Researcher: What are we designing against, and how does the starting design sit on it? The target is a predicted nucleotidyltransferase from Cyclobacteriaceae, possibly one domain of it: MKTGLSKEVWNEITEVFEKFTKINQVILFGSRAMGNFREGSDIDLAVKGDHIVLKDLLDIEVALEDLELIYKIDLVDFNKINNPELQAHIDRVGMVVYSKKMNKIDTTSLKTS
The binder is an antibody Fv, with heavy chain H: and light chain L:, each numbered sequentially from its first residue: VH: EVQLQQSGAELVKPGASVKLSCKASGYTSKKFLIYWVKQRPGQGPEWIGEILPGNGETKFNEKFKSKATLTVDKSSSTAYIQLSSLTSEDSAVYYCSSFTFDSKTNEYSSYWGQGTTLTVSS VL: DVVMTQTPKFLLVSAGDRVTITCKASQSLSDDLAWYQQKPGQSPKLLIYYASIRATGVPDRFTGSGYGTDFTFTISAVQAEDLAVYFCQQLDSPPFTFGGGTKLEIK

The predicted pose of the binder on its target:
């Protein structure tokens, strides 16, 4: 793919997001989404979800750091972006790299695991 | 092991200010929040606010915005709450706490300080 | 702010009894609700998070359930050491409000 990251790297990253039920989508932006990245470029991710609070972002960041990847991963809450240039950038070039998998239990269930 | 060690009990007069401390140790990451909680006898606890020790970022319960100030000393990993213009309504036990995720076990843990009793004399 | 209404405020039970405590939220929390035990003179201890997941080391007799606005905490067979105040906390949106608490006494 045109992101400069292997399928194995993306699998590790998406496995982290699967642990957090509040996260509905993850959007890649920045140079890796535009295709003008360098080999050591950051991985810029915006998250969309239900009632994401600072603790959620911190927990995800720690889990991503625990992967010990050679890349720096920058994480933002899409719904709390105040910078209009950043918002417009994500709207133009953002690539969905993770979507929460809906299963029939989760859409009708009163419990999670 | 994560530990939150709070300062000792305080007896203060109405109208004064007081500063309570919470020293954090045993964390493997600086990406943890310290919550502050007020608990009066016979009442439910009240969440006062949170602080991120790594950068001092805060969020408050609006009820406490004019009463409480949250700060951090990064070098000692110590969070502080300052309570101003004290009244008898401020007499309570004050806790610091954190709620952390361990990505290797996929488990959450909650850590609480021992609490600091504040008595505002009438 | 999310208002957490916890009932009952007080329970006096015998060892072996089943205890049920409820928390109702003024708006949906999804599953972002925790239950705590606070024994006399101690700090709170996390029992349940995400409405139904037991924290590490918490005995199987403690269970939680619920989603949205209605949450239930159950002790299936109360033991003498369960004497405590129990309360819920919503962690969905700040301020992260608590229920008023339930004092459990065992006769």
């Amino acid at each position: 793919m045109k992101t400069g990251l292997s399928k194995e790297v993306w699998n590790e990253i998406t496995e982290v997001f699967e642990k957090f039920t509040k996260i509905n989508q993850v959007i890649l932006f920045g140079s890796r989404a535009m295709g003008n990245f360098r080999e050591g470029s950051d991985i810029d991710l915006a998250v969309k979800g239900d009632h994401i609070v600072l603790k959620d972002l911190l927990d995800i960041e720690v889990a991503l750091e625990d992967l010990e990847l050679i890349y720096k991963i920058d994480l933002v809450d899409f719904n709390k972006i105040n910078n209009p240039e950043l918002q417009a950038h994500i709207d133009r070039v953002g690539m969905v790299v993770y979507s929460k998998k809906m299963n029939k239990i989760d859409t009708t269930s009163l419990k999670t695991s | 092991e994560v530990q939150l060690q709070q300062s000792g009990a305080e007896l203060v007069k109405p109208g004064a200010s007081v500063k309570l401390s919470c020293k954090a140790s045993g964390y493997t990451s600086k990406k943890f929040l310290i919550y502050w909680v007020k608990q009066r006898p016979g009442q439910g606890p009240e969440w006062i606010g949170e602080i991120l020790p790594g950068n001092g970022e805060t969020k408050f319960n609006e009820k406490f915005k004019s009463k409480a100030t949250l700060t951090v000393d990064k070098s000692s990993s110590t969070a502080y709450i300052q309570l101003s213009s004290l009244t008898s309504e401020d007499s309570a036990v004050y806790y610091c706490s954190s709620f952390t995720f361990d990505s290797k076990t996929n488990e959450y843990s909650s850590y609480w300080g021992q609490g600091t009793t504040l008595t505002v004399s009438s | 702010d999310v208002v957490m209404t916890q009932t009952p405020k007080f329970l006096l039970v015998s060892a072996g009894d089943r205890v049920t405590i409820t928390c109702k939220a003024s708006q949906s929390l999804s599953d972002d609700l925790a239950w705590y035990q606070q024994k006399p003179g101690q700090s709170p201890k996390l029992l349940i998070y995400y409405a139904s997941i037991r924290a590490t080391g918490v005995p199987d007799r403690f269970t939680g359930s619920g989603y949205g606005t209605d949450f239930t905490f159950t002790i299936s067979a109360v033991q003498a050491e369960d004497l405590a105040v129990y309360f819920c906390q919503q962690l969905d949106s700040p301020p992260f409000t608590f229920g008023g608490g339930t004092k459990l006494e065992i006769k």

Modeller: It sits on a target helix running roughly from Leu54 to Asp66, plus loops around Phe20 to Lys22 and Asp50 to Val53. Residues without a prefix are the target's. H:Lys31 forms salt bridges with Glu61 and Glu65, while H:Leu33 packs on Leu54, Lys55 and Leu58. H:Phe101 rests on Phe20 and Asp59, and H:Ser103 hydrogen-bonds to Asp66. On the light chain, L:Asp32 pairs with Lys22, L:Asp92 meets His51 and L:Phe96 covers Val53. Every effect I report rests on an interface score from a structure prediction model, and the structures are computed too; nothing here is measured, and real binding is unknown.

Researcher: The first round combines H:Tyr35→Arg in CDR-H1 with L:Ser52→Ile in CDR-L2. What happens?

Modeller: The pair is predicted to weaken binding, so the parent stays. H:Tyr35 only grazes target Lys55, and H:Arg35 does no more. Position L:52 has no steady target contact with either residue. One inference is that a positive arginine is poorly placed beside a positive lysine, but the round doesn't separate the two mutations.

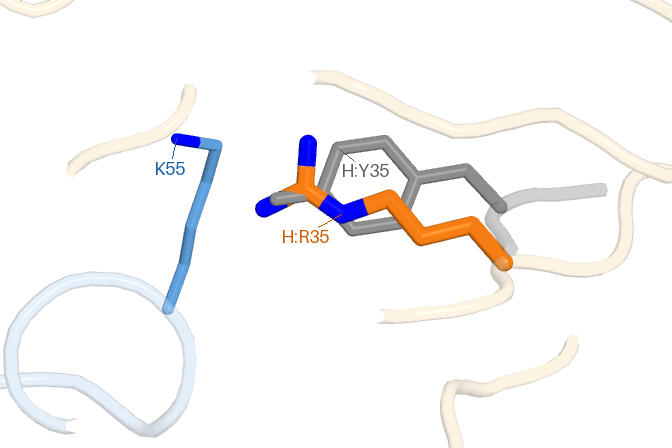
H:Tyr35→Arg near target Lys55, with the old side chain in gray, the new one in orange and the target residue in blue. In every panel, a dashed line is a polar contact in that particular model; the text follows the consensus of the predictions, so the two can differ.

Researcher: Next, two mutations in CDR-H3: H:Phe101→Tyr and H:Ser103→Lys. How do they fare together?

Modeller: Predicted affinity falls sharply, and the parent is kept. In the parent, H:Phe101 packs on Phe20 and Asp59, while H:Ser103 touches Ala63 and hydrogen-bonds to Asp66. With both changed, the model no longer places the binder with confidence. Lysine may simply be too large for serine's spot by Ala63, though either mutation could be responsible.

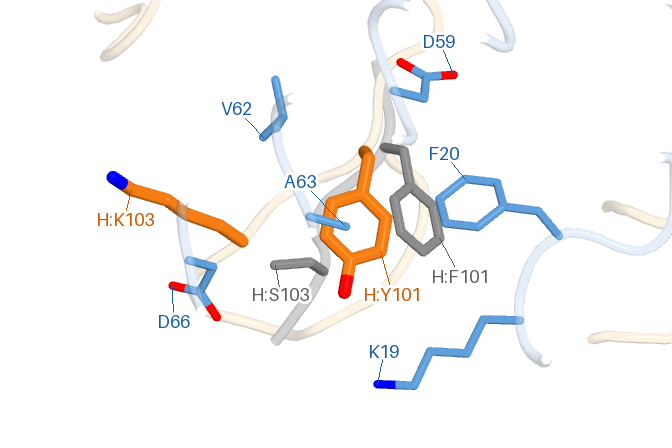
H:Phe101→Tyr and H:Ser103→Lys, with target Lys19, Phe20, Asp59, Val62, Ala63 and Asp66.

Researcher: What about L:Ser52→Val alone, in CDR-L2?

Modeller: It leaves predicted affinity essentially unchanged, and the parent remains. Neither serine nor valine makes a steady contact with the target, so the swap probably has little to act on.

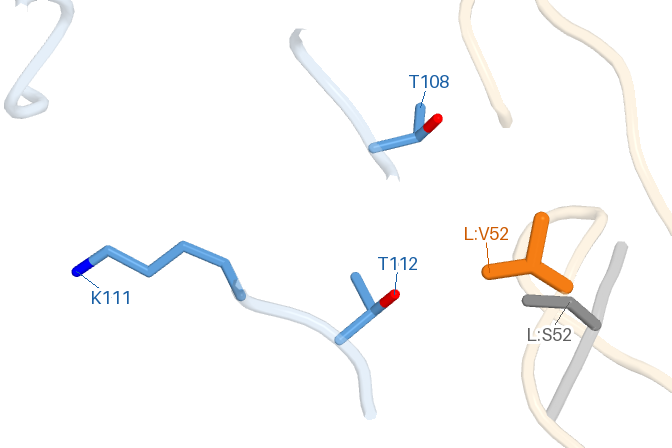
L:Ser52→Val, with target Thr108, Lys111 and Thr112.

Researcher: And H:Leu33→Glu, in CDR-H1?

Modeller: This one is far inferior by the score, so the parent stands. H:Leu33 packs on Leu54, Lys55 and Leu58; with glutamate there, the confident placement disappears. The likely reason is that a charged side chain is a poor match for the two target leucines, even with a lysine close by.

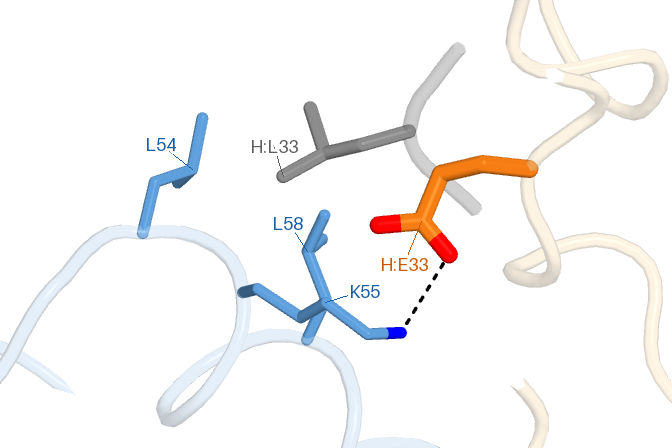
H:Leu33→Glu, with target Leu54, Lys55 and Leu58.

Researcher: The next round changes two CDR-L3 residues, L:Leu91→Tyr and L:Pro94→Met. What is the result?

Modeller: Predicted affinity decreases, and the parent is retained. Position L:91 only brushes Lys22 and L:94 only brushes Val53, before and after. H:Lys31 even gains packing on Glu61, and the backbone of H:Phe99 gains a hydrogen bond to Lys55. The contacts therefore don't explain the loss.

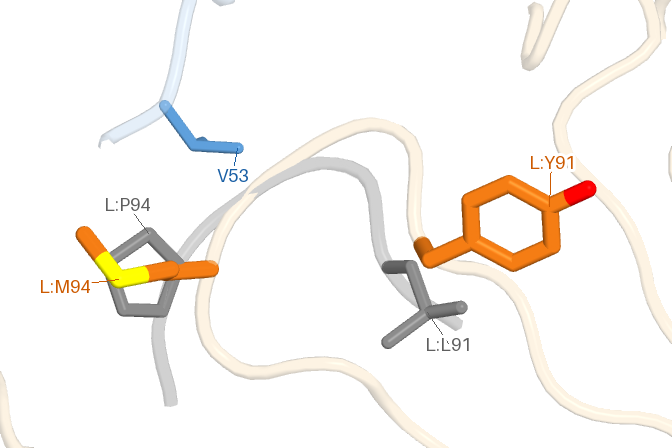
L:Leu91→Tyr and L:Pro94→Met, with target Val53.

Researcher: Now H:Tyr108→Arg in CDR-H3 together with L:Phe96→Tyr in CDR-L3?

Modeller: Together they are predicted to strengthen binding, and this design becomes the parent. Yet the contacts look thinner. H:Tyr108 loses its hydrogen bond to Asp59, with H:Arg108 lying lightly against Phe20 and Asp59. L:Tyr96 touches Val53 less than phenylalanine did, and H:Asn106 loses a hydrogen bond to Lys19. A positive charge near Asp59 may help, but the two mutations aren't separated.

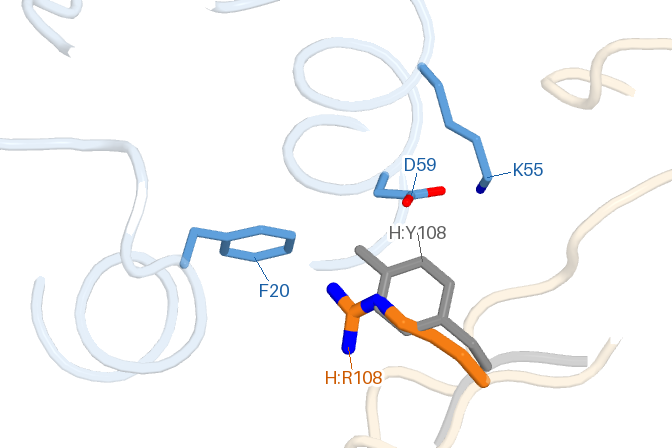
H:Tyr108→Arg, with target Phe20, Lys55 and Asp59.

Researcher: H:Ser29→Gly is a small change in CDR-H1. Does it matter?

Modeller: By the score it matters a great deal: predicted affinity drops steeply, and the parent is unchanged. H:Ser29 barely reaches Val62, and glycine doesn't reach it at all. H:Lys31 also stops packing on Val62. Against that, several light-chain contacts appear, including a salt bridge from L:Asp32 to Lys55. Such modest losses don't account for so large a fall.

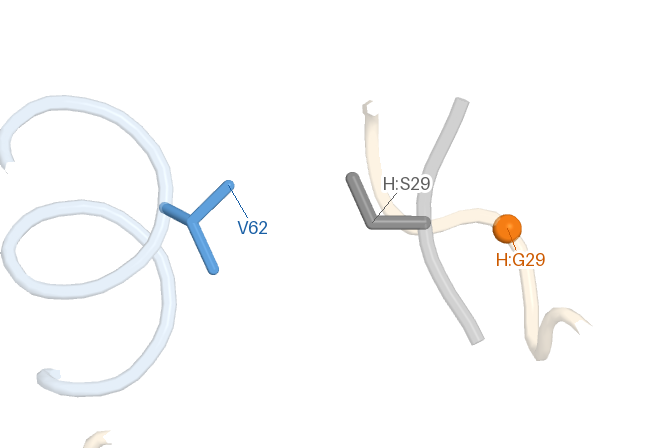
H:Ser29→Gly, with target Val62.

Researcher: H:Phe101→Tyr comes back, this time by itself. What does it do?

Modeller: It is superior by the score and becomes the new parent. Tyrosine packs on Phe20 and Asp59 just as phenylalanine did, and H:Lys31 adds packing on Glu61. The extra hydroxyl may suit the polar surroundings of Asp59. The result also casts suspicion on H:Lys103 in the earlier pair, although the parent has changed since then.

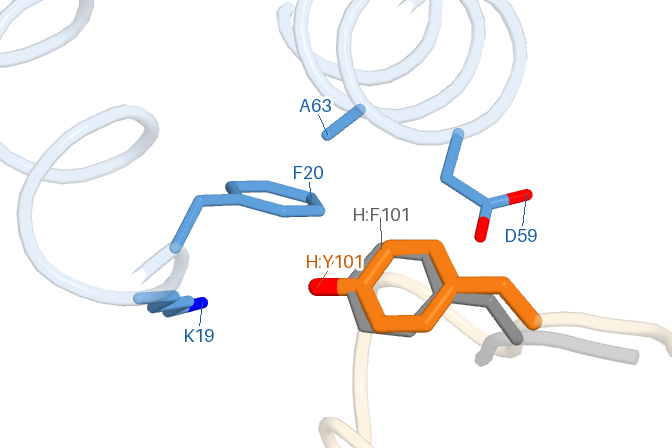
H:Phe101→Tyr, with target Lys19, Phe20, Asp59 and Ala63.

Researcher: Two light-chain aspartates change next: L:Asp32→Phe in CDR-L1 and L:Asp92→Phe in CDR-L3. Outcome?

Modeller: Predicted affinity rises, and the double mutant is the parent from here on. L:Asp32 gives up its salt bridge with Lys22, and L:Phe32 packs on that lysine instead. L:Phe92 packs on Lys22 and His51, and its backbone hydrogen-bonds to Lys22. Elsewhere, H:Arg108 now forms a salt bridge with Asp59, while H:Leu33 loses Leu54. Aromatic rings plausibly suit the lysine and histidine here, but credit belongs to the pair.

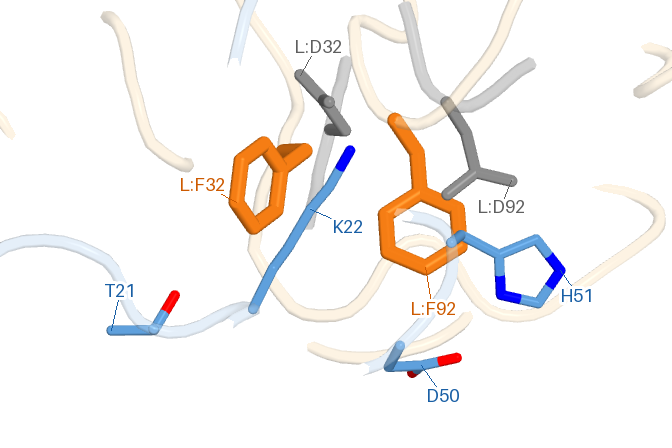
L:Asp92→Phe and L:Asp32→Phe, with target Thr21, Lys22, Asp50 and His51.

Researcher: Then H:Ser103→Asn is paired with L:Phe92→Leu. How does that go?

Modeller: The pair is predicted to weaken binding severely, so the parent holds. H:Ser103 packs on Ala63 and hydrogen-bonds to Asp66, and L:Phe92 covers Lys22 and His51. No trustworthy placement survives the double change. Asparagine, like lysine before it, is bulkier than serine, which may be the problem; leucine's missing ring is an equally open suspect.

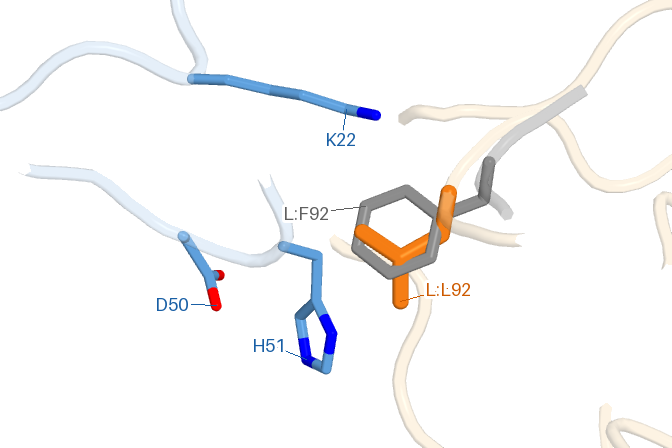
L:Phe92→Leu, with target Lys22, Asp50 and His51.

Researcher: What do H:Glu50→Val in CDR-H2 and L:Tyr96→Val in CDR-L3 do?

Modeller: They are greatly inferior by the score, and the parent stays put. H:Glu50 only skims Leu54, and L:Tyr96 lightly touches Val53 and Lys55. After the swap the model can't settle the complex. Both positions lose polarity, which might matter, but contacts this light don't explain the size of the fall.

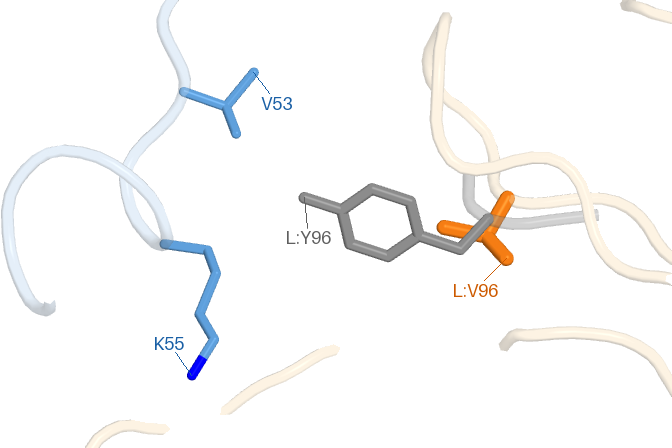
L:Tyr96→Val laid onto the earlier design's pose, with target Val53 and Lys55.

Researcher: H:Glu50 changes again, now H:Glu50→Leu, alongside H:Tyr101→Pro. And this time?

Modeller: Predicted affinity again falls by a wide margin, leaving the parent in place. H:Tyr101 packs on Phe20 and Asp59, and the confident pose is lost with proline there. Proline has no aromatic ring to set against Phe20, a reasonable suspect. The leucine at H:50 can't be cleared, though.

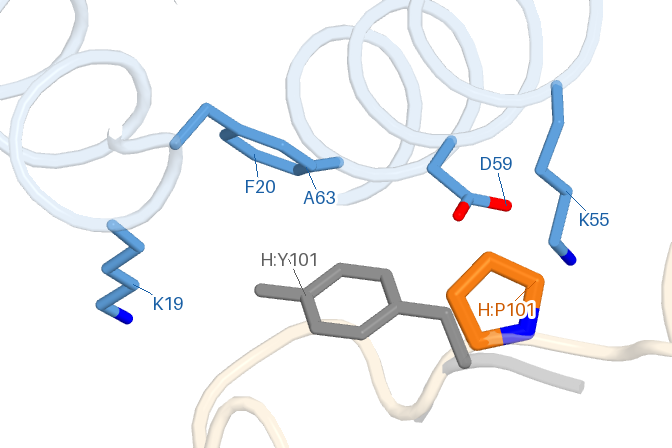
H:Tyr101→Pro laid onto the earlier design's pose, with target Lys19, Phe20, Lys55, Asp59 and Ala63.

Researcher: Next come H:Thr100→Trp and H:Arg108→Asn, both in CDR-H3. What is the verdict?

Modeller: A large predicted loss of binding, and no change of parent. H:Thr100 just brushes Lys55, while H:Arg108 holds a salt bridge with Asp59 despite lying close to the like-charged Lys55. The model finds no dependable pose for the double mutant. Neutral asparagine can't keep the salt bridge, which may contribute, as may the much larger tryptophan.

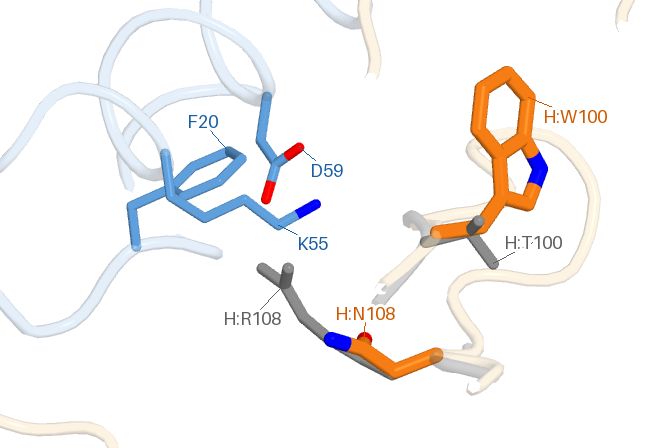
H:Arg108→Asn and H:Thr100→Trp laid onto the earlier design's pose, with target Phe20, Lys55 and Asp59.

Researcher: And H:Arg108→His, on its own?

Modeller: Predicted affinity declines, though less drastically, and the parent is kept. Histidine only grazes Lys55 and Asp59, so the salt bridge goes. H:Leu33 regains Leu54 and H:Phe99 packs on Lys55, but that doesn't make up the difference. Histidine's weaker positive charge is the likely reason.

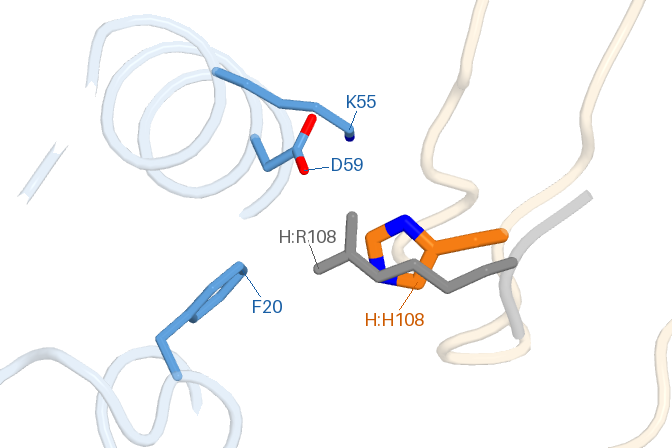
H:Arg108→His, with target Phe20, Lys55 and Asp59.

Researcher: L:Phe92→Tyr and L:Ser93→Ile, side by side in CDR-L3?

Modeller: The score barely separates them from the parent, which therefore stays. L:Tyr92 keeps every contact of L:Phe92, probably because it is also aromatic. L:Ile93 adds packing on His51, with no predicted benefit.

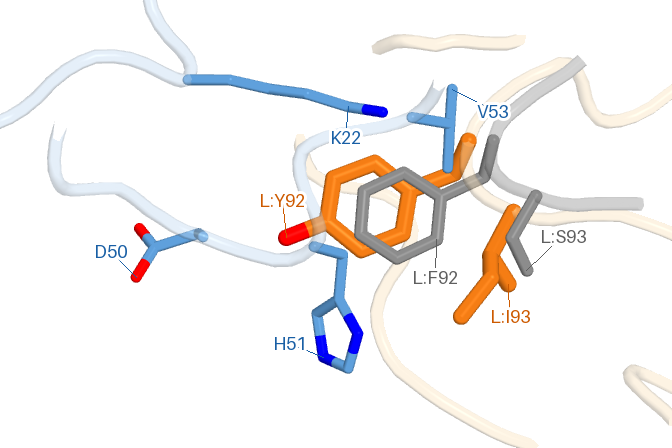
L:Phe92→Tyr and L:Ser93→Ile, with target Lys22, Asp50, His51 and Val53.

Researcher: So which design stands at the end?

Modeller: The one carrying H:Phe101→Tyr, H:Tyr108→Arg, L:Asp32→Phe, L:Asp92→Phe and L:Phe96→Tyr. It is far superior to the starting design by the score, with a confident predicted interface: VH: EVQLQQSGAELVKPGASVKLSCKASGYTSKKFLIYWVKQRPGQGPEWIGEILPGNGETKFNEKFKSKATLTVDKSSSTAYIQLSSLTSEDSAVYYCSSFTYDSKTNERSSYWGQGTTLTVSS VL: DVVMTQTPKFLLVSAGDRVTITCKASQSLSDFLAWYQQKPGQSPKLLIYYASIRATGVPDRFTGSGYGTDFTFTISAVQAEDLAVYFCQQLFSPPYTFGGGTKLEIK

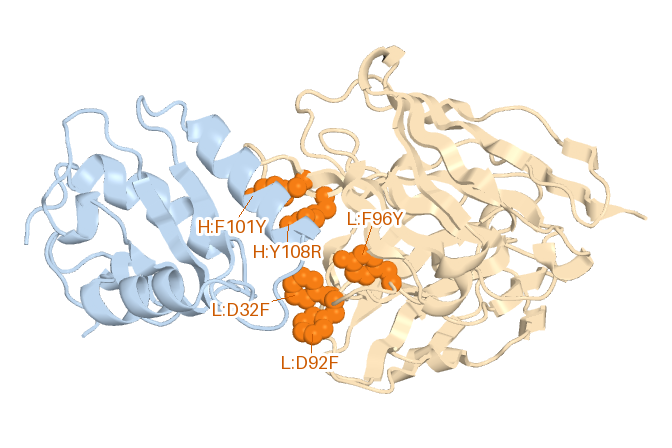
The whole final complex, with the target in pale blue, the binder in pale orange and the side chains that differ from the start as orange spheres.

Researcher: What does this target want from a binder?

Modeller: On the heavy chain, the predictions favor these features:

At H:33, a hydrophobic side chain suits Leu58 and its neighbors; glutamate is to be avoided. At H:101, an aromatic is favored, tyrosine over phenylalanine. At H:108, arginine facing Asp59 beats histidine. H:Lys31 bridges Glu61 and Glu65 throughout, though it is never varied. H:Ser29 is best left alone, for reasons the contacts don't show.

Researcher: And the light chain?

Modeller: Aromatics at L:32 and L:92 are favored against Lys22 and His51, a lesson learned from a pair. At L:92, tyrosine appears as good as phenylalanine. L:52 tolerates valine and offers little to gain.

Researcher: Where is the advice less certain?

Modeller: Where mutations travel together. Keeping a small serine at H:103 and the glutamate at H:50 looks prudent, since two replacements at each fail, but always with a partner. Tyrosine at L:96 arrives in a favorable pair, so its own share is unknown.